The target is a sigma-54-dependent Fis family transcriptional regulator from a Spirochaetota bacterium, possibly a single domain of it: MKDILARILIVDDEDIVLKSCLRVLQKLDYEIDTAYSGQTALDNLEKKKYDIVVTDLMMPGMDGMQLLEEIKKRYPDVIVIIFTGYATVDTTRQALKAGAFDYIPKPFTPDELRNVIDNAVKSLKNKK

The starting design is a 73-residue minibinder: MKYSKKELNRAYDFLEQFFKLFEKKYGKKRFSKELRKAFKRLKRLRRKGSKDFEKELEKFYDLIFDLWEEVEN

This is the structural model for those sequences.
């Protein structure tokens, strides 16, 4: 039986982004679910325990900043990673102040995605 | 995999950004000619509204990710 290193929820309203993330991460020992919106992501979090949420910042309806804030309020142990197609110093600062673990621009290289997730997993193991 | 027309255009835009990033990092490599030719074909099919656009987009997706994994390993 193989151990799962982390349970990850990936949130983005673009299917190609979700598919790309799954492809980059598919051979690693993660359990990965996807959601197409902030509200659907919260619905998933009520039904299943996740260690890491990766969310696009710019989504219609509940955006990634709103999702981040709601997750940190309701699920403070969940690591949240923000990625978006447009990033500024102010956007990055806001996400970090709200409790985001890390921030990735889109497009991302496969290594960038893998490394940020790996760092988050390592962070889970160091938390006590 | 069946995308709406809007979803196909968003997927194209994402893959174009990926292609530009790949070209920036690896554009001088020999295999990037194959990728450039594939992208030109994809762009032409999109402009024409070809029925083959979705299939060629999926082929381009596979090609760019296969090449990216190859260069990073």
């Amino acid at each position: 039986m193989k151990d799962i290193l982390a349970r990850i929820l990936i949130v983005d309203d673009e299917d190609i982004v979700l598919k790309s993330c799954l492809r980059v991460l598919q051979k690693l020992d993660y359990e990965i679910d996807t959601a197409y919106s902030g509200q659907t992501a919260l619905d998933n979090l009520e039904k299943k325990k996740y260690d890491i949420v990766v969310t696009d910042l710019m989504m219609p309806g509940m955006d990634g900043m709103q999702l981040l804030e709601e997750i940190k309020k309701r699920y403070p142990d969940v690591i949240v990673i923000i990625f978006t197609g447009y990033a500024t110093v102010d956007t990055t600062r806001q996400a970090l102040k709200a409790g985001a673990f890390d921030y990735i621009p889109k497009p991302f290289t496969p290594d960038e995605l893998r490394n940020v997730i790996d760092n988050a997993v390592k962070s889970l193991k160091n938390k006590k | 995999m069946k995308y709406s027309k809007k979803e196909l255009n968003r997927a194209y835009d994402f893959l174009e950004q990926f292609f530009k990033l790949f070209e920036k990092k690896y554009g001088k490599k020999r295999f990037s000619k194959e990728l450039r030719k594939a992208f030109k074909r994809l762009k032409r099919l999109r402009r024409k509204g070809s029925k083959d656009f979705e299939k060629e987009l999926e082929k381009f997706y596979d090609l760019i990710f296969d090449l990216w994994e190859e260069v990073e390993n």

The site on the target combines a helical face bearing I16, V17, S20, R23 and V24 with a loop, P107 to T109, that runs into P110, D111 and R114. Acidic D13, E14 and D15 lie along one edge. The binder covers this surface with helices 1 and 3. All structures here are computed, and each mutation's effect is judged by how a predicted interface scores, without any measurement.

The first mutant changes binder helix 1 with Q17→F, L21→M and K25→L, at positions that rest against the target's P107–T109 loop. It is far inferior to the starting design by the score. No reliable binding pose emerges, so the damage cannot be traced to a particular contact.

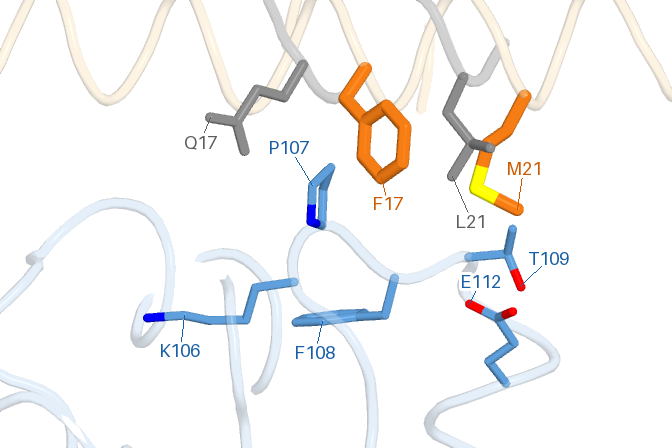
L21→M and Q17→F near target K106, P107, F108, T109 and E112, with old side chains gray, new ones orange and target residues blue. Only one of the repeated predictions is pictured each time, with dashes for its possible hydrogen bonds; some don't hold up in repeat predictions, and the text doesn't count them.

Y3→L alters a binder loop residue that lies against target D15 and hydrogen-bonds to it. The predicted effect is negative. Leucine hardly reaches D15, suggesting that either the ring or its hydroxyl matters.

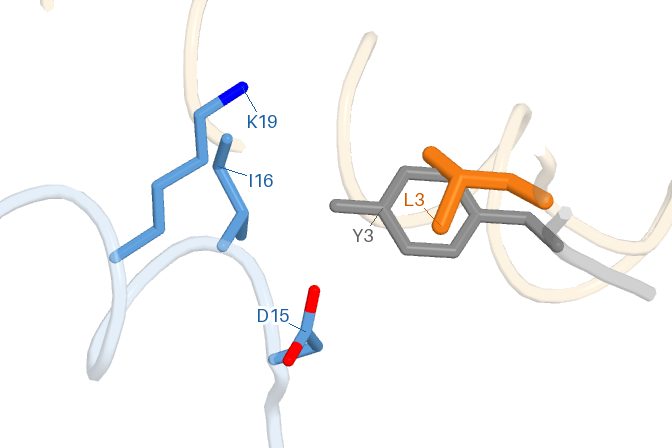
Y3→L beside target D15, I16 and K19.

Y3→F removes only the hydroxyl from that tyrosine. The score is essentially unchanged. Phenylalanine also loses the hydrogen bond and only grazes target D15, so the aromatic ring seems to be what counts, although the contacts do not show why.

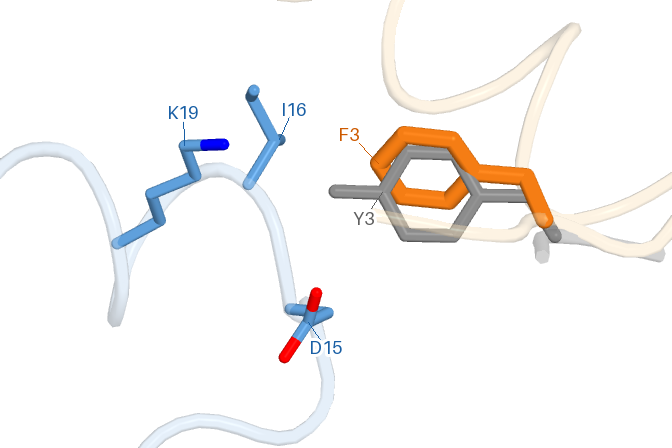
Y3→F with target D15, I16 and K19.

Next come K25→L, Y61→M and D66→S. Binder K25 touches target T109, Y61 lies across target I16, K19, S20 and R23, and D66 forms a salt bridge with R23. The predicted effect is strongly negative. The binder finds no dependable placement, and any of the mutations could be responsible.

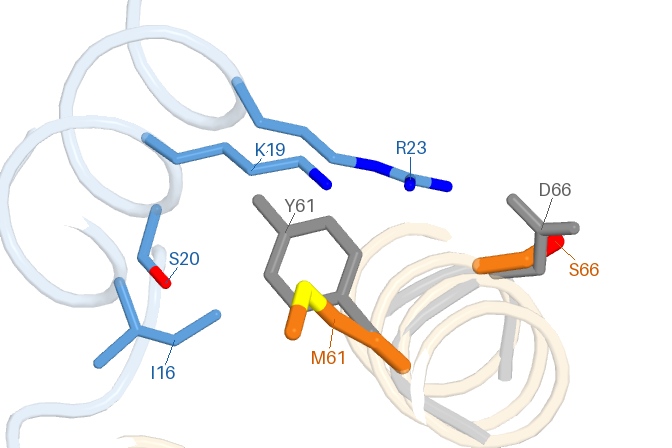
Y61→M and D66→S, laid onto the earlier design's pose, near target I16, K19, S20 and R23.

Y61→L, F65→W and E72→T all fall in helix 3. Alongside Y61, binder F65 covers target S20, R23 and V24, while E72 touches target P110, hydrogen-bonds to the D111 backbone and pairs with R114. This mutant is much inferior. Its pose is uncertain, perhaps because so much of the helix's contact surface changes at once.

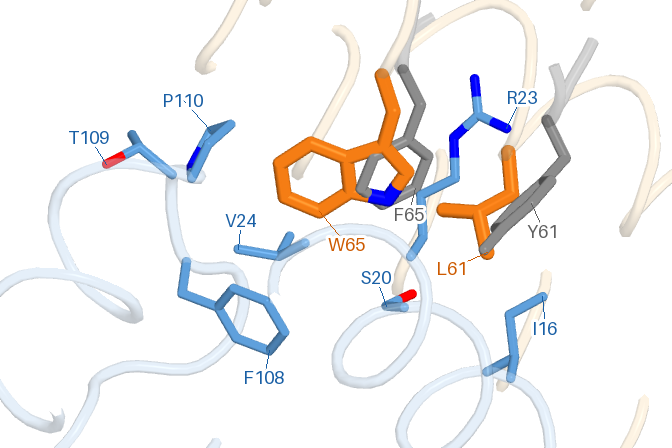
F65→W and Y61→L among target I16, S20, R23, V24, F108, T109 and P110.

Another mutant combines A11→I, where alanine meets target I16, with L21→F on the target loop and E72→Q opposite target R114. By the score it is inferior. Binder F21 shifts toward target P110 and D111, binder F14 leaves target I16 and V17, and Q72 offers R114 a hydrogen bond in place of a salt bridge. The bulkier side chains may push helix 1 out of position.

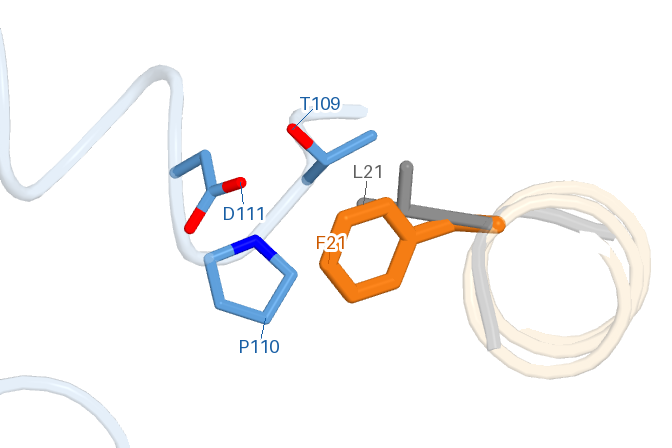
L21→F near target T109, P110 and D111, with the old binder laid onto the new pose.

F18→Q replaces a helix 1 residue that only brushes target P107 and F108. The predicted effect is positive, and this mutant becomes the current lead. Glutamine settles against P107 and hydrogen-bonds to the F108 backbone, while binder F14 gains contact with F108. An exposed loop backbone offers polar groups that an amide can use and a phenyl ring cannot, which may explain the gain.

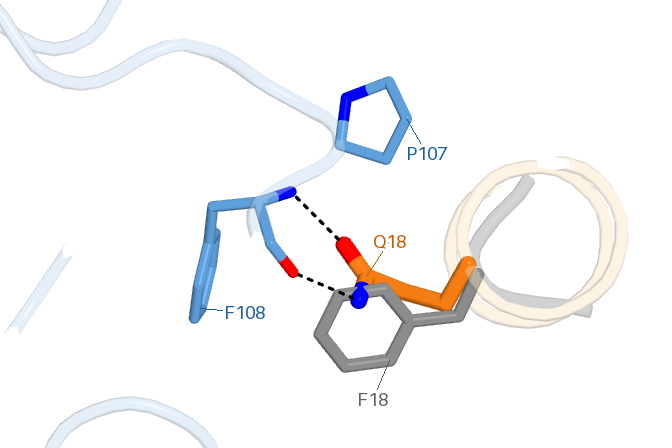
F18→Q at target P107 and F108.

F14→Y, L15→K and E69→D are then made together. Binder F14 sits on target I16, V17, S20 and F108, L15 has no consistent partner, and E69 pairs with target R114. The mutant is far inferior to the current lead and has no trustworthy pose. Adding a hydroxyl in the largely nonpolar surroundings of F14 is one possible cause.

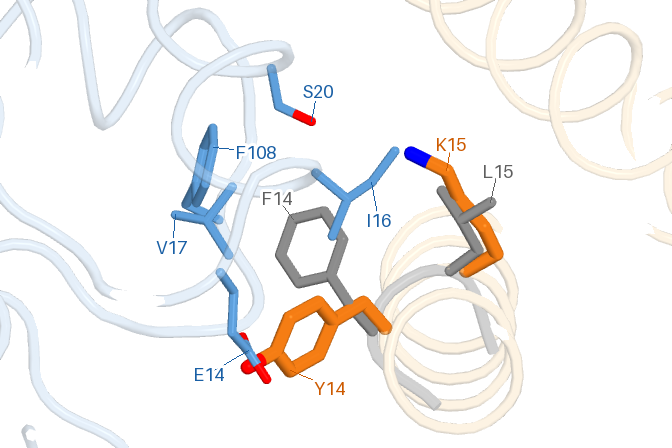
F14→Y and L15→K, placed on the earlier design's pose, with target E14, I16, V17, S20 and F108.

The next mutant carries R10→Q, W68→F and E69→D. Binder R10 makes salt bridges to target D13 and E14, W68 covers target T109 and P110, and E69 pairs with R114. It is superior by the score and takes over as the current lead. Q10 still touches E14, F68 keeps the tryptophan's partners, and D69 scarcely reaches R114. Elsewhere, binder F65 gains target P110, K25 pairs with target E112, and Q17 hydrogen-bonds to target Y86. The smaller ring may allow a closer fit, but no mutation can be credited alone. The lost salt bridges are evidently dispensable in this combination.

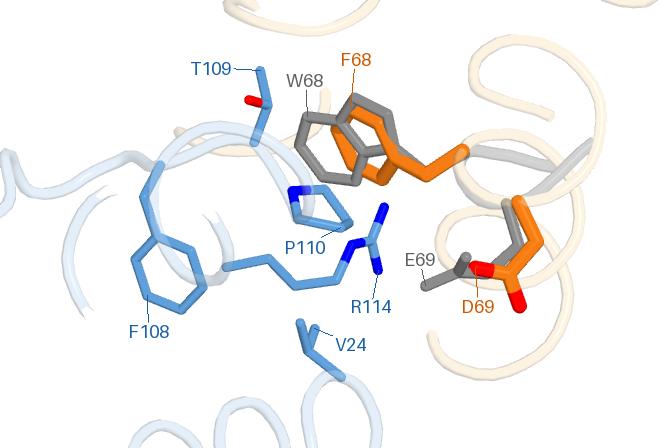
W68→F and E69→D near target V24, F108, T109, P110 and R114.

M1→S, at a position with no regular target contact, is combined with K25→L and Y61→M. Binder K25 now engages target T109 and E112, and Y61 rests on target I16, S20 and R23. The predicted effect is neutral, so the current lead stays. L25 makes little contact, but M61 covers target I16, K19 and S20. Tolerance of this pair casts suspicion on D66→S in the earlier mutant, though the background differs.

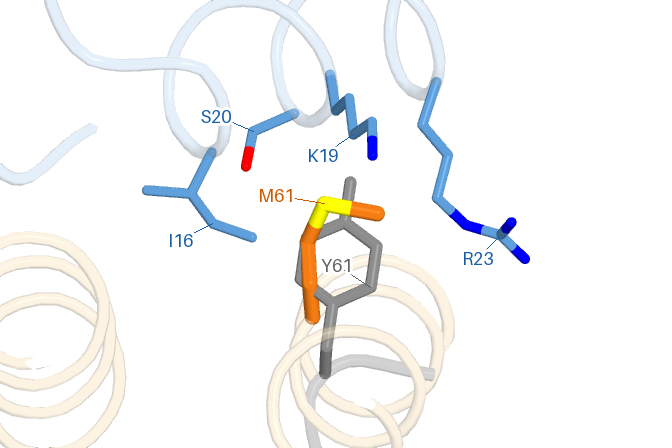
Y61→M against target I16, K19, S20 and R23.

A11→L, F14→W and F65→W enlarge binder residues lying over the target's I16–V24 stretch. The predicted effect is negative. W14 reaches further, to target K106 and P107, and hydrogen-bonds to S20, but binder Y61 loses its packing against target S20 and R23. Crowding seems plausible: extra contact by one residue can cost a neighbor its own.

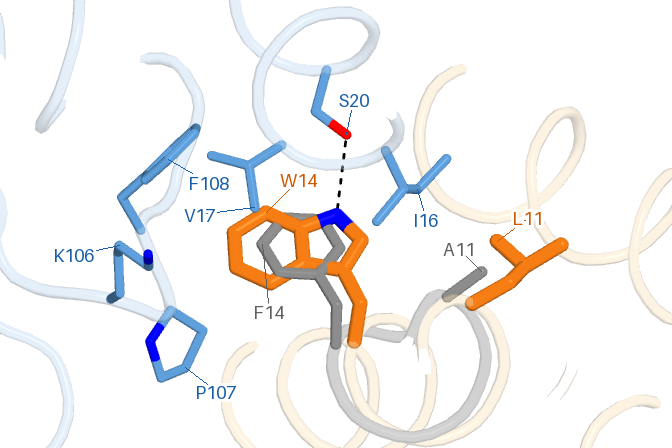
F14→W and A11→L with target I16, V17, S20, K106, P107 and F108.

E58→F changes a helix 3 residue with no lasting target contact. The score hardly moves, and the mutation is not kept. The ring only skims target I16, probably too lightly to matter.

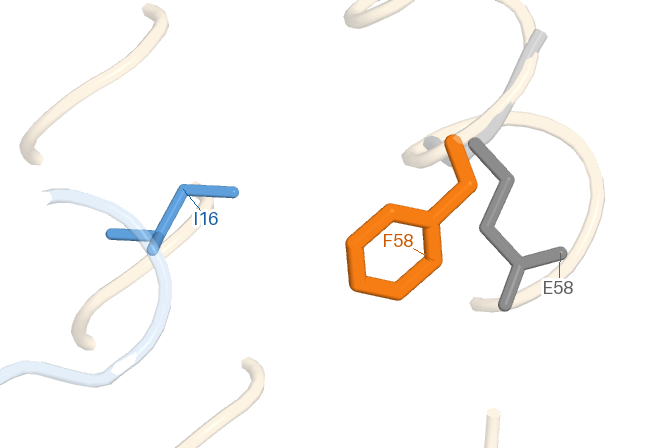
E58→F beside target I16.

Y61→H, F65→W and E72→M revisit the binder positions facing target S20, R23 and the P110–R114 corner. This mutant is far inferior. H61 and W65 both hydrogen-bond to S20, but M72 makes no consistent contact, and binder F68 loses target T109. The end of helix 3 may have lost its anchor.

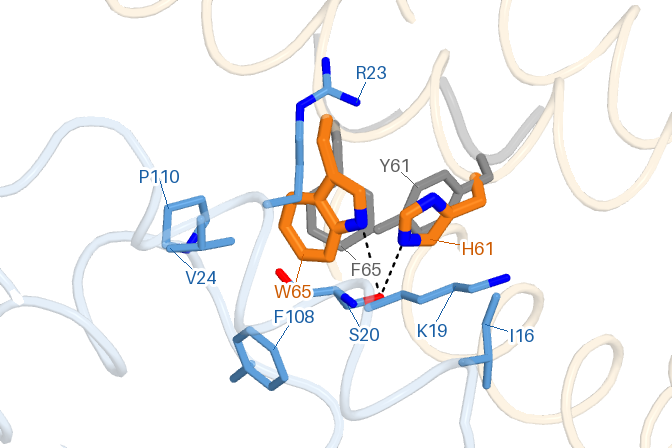
F65→W and Y61→H among target I16, K19, S20, R23, V24, F108 and P110.

Q18→L, F65→W and E72→R alter the binder's contacts with the target F108 backbone, the S20–V24 surface and R114, respectively. By the score the mutant is about level with the current lead, which remains in place. L18 loses the backbone hydrogen bond, W65 gains one to S20, and R72 pairs with target D111 despite the nearby positive R114. With both charges on offer, this corner may accept either sign, and gains may be masking losses.

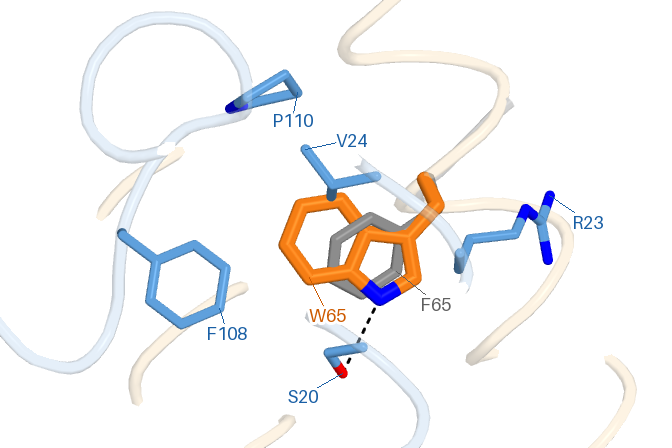
F65→W near target S20, R23, V24, F108 and P110.

A11→L, next to target I16, is now joined by D66→Y and E72→Q, which replace the acids paired with target R23 and R114. The predicted effect is sharply negative. No credible pose results; removing the countercharges of both arginines is a plausible but unisolated cause.

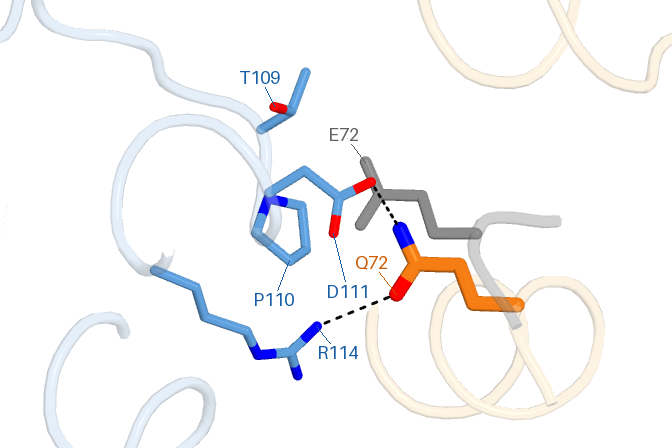
E72→Q with target T109, P110, D111 and R114.

E72→N tests that glutamate's contacts with target P110, D111 and R114 on their own. The mutant is inferior by the score. Asparagine hydrogen-bonds to D111 but gives up the packing and the salt bridge. Reach and charge appear to be worth more here than relief from repulsion by D111.

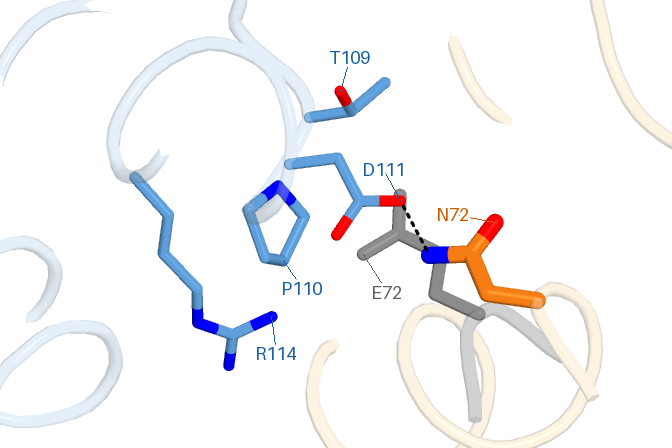
E72→N beside target T109, P110, D111 and R114.

Q10→E, F68→Y and E72→I change the binder residues touching target E14, T109 and P110, and the D111–R114 corner. A large negative effect is predicted. E10 puts a negative charge beside target E14, Y68 loses T109, and I72 touches R114 without balancing its charge. Each could contribute.

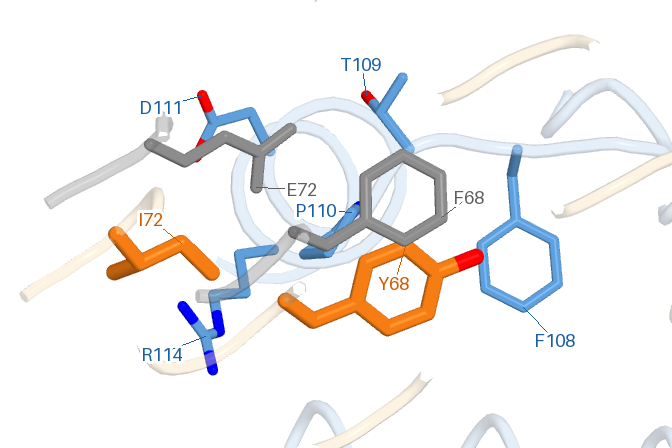
E72→I and F68→Y near target F108, T109, P110, D111 and R114.

Q17→S, D52→E and E58→F follow. Binder Q17 touches target P107 and hydrogen-bonds to Y86, while the other two have no steady partners. The mutant is superior and becomes the current lead. S17 keeps P107 but loses Y86, E52 stays clear of the target, and F58 grazes target I16. Binder Y3 now hydrogen-bonds to target D15 and the I16 backbone. E58→F was neutral alone, which points to the other mutations or the combination, but the contacts give no clear explanation.

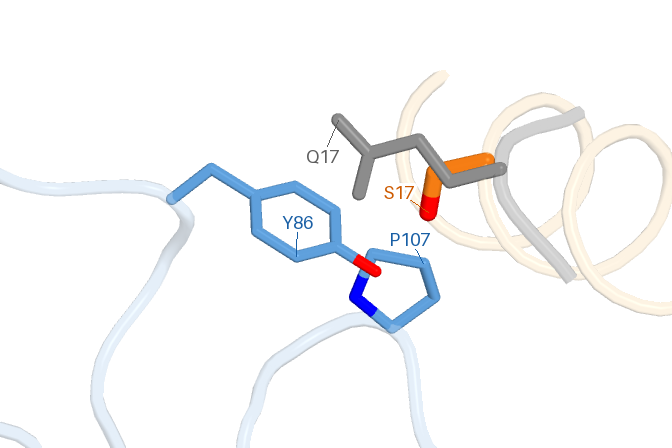
Q17→S with target Y86 and P107.

This lead, carrying R10→Q, Q17→S, F18→Q, D52→E, E58→F, W68→F and E69→D, is the best design overall. It is far superior to the start by the score, and its interface is predicted with confidence: MKYSKKELNQAYDFLESQFKLFEKKYGKKRFSKELRKAFKRLKRLRRKGSKEFEKELFKFYDLIFDLFDEVEN

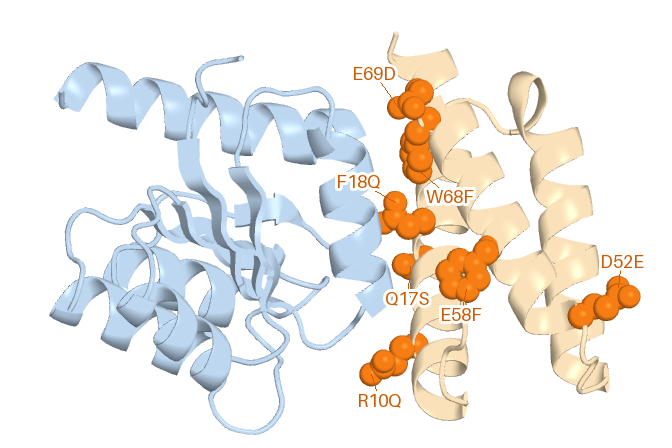
The final complex, with the target pale blue, the binder pale orange and side chains that differ from the start as orange spheres.

For this target, the predictions favor a core of moderately sized nonpolar binder residues: A11 and F14 over target I16, L21 on the target loop, F65 over target V24, and F68 on target P110. Around it they favor an aromatic ring at binder position 3, tyrosine or possibly methionine at 61, and glutamine at 18 to meet the target F108 backbone. Binder D62 and D66 complement target R23, and position 72 appears to need a long, charged side chain, with glutamate pairing with target R114. The predictions discourage uncharged residues at 72 and, less certainly because these changes always come in combination, loss of the acid at 66, added bulk at 11 or 14, and a negative charge facing target E14.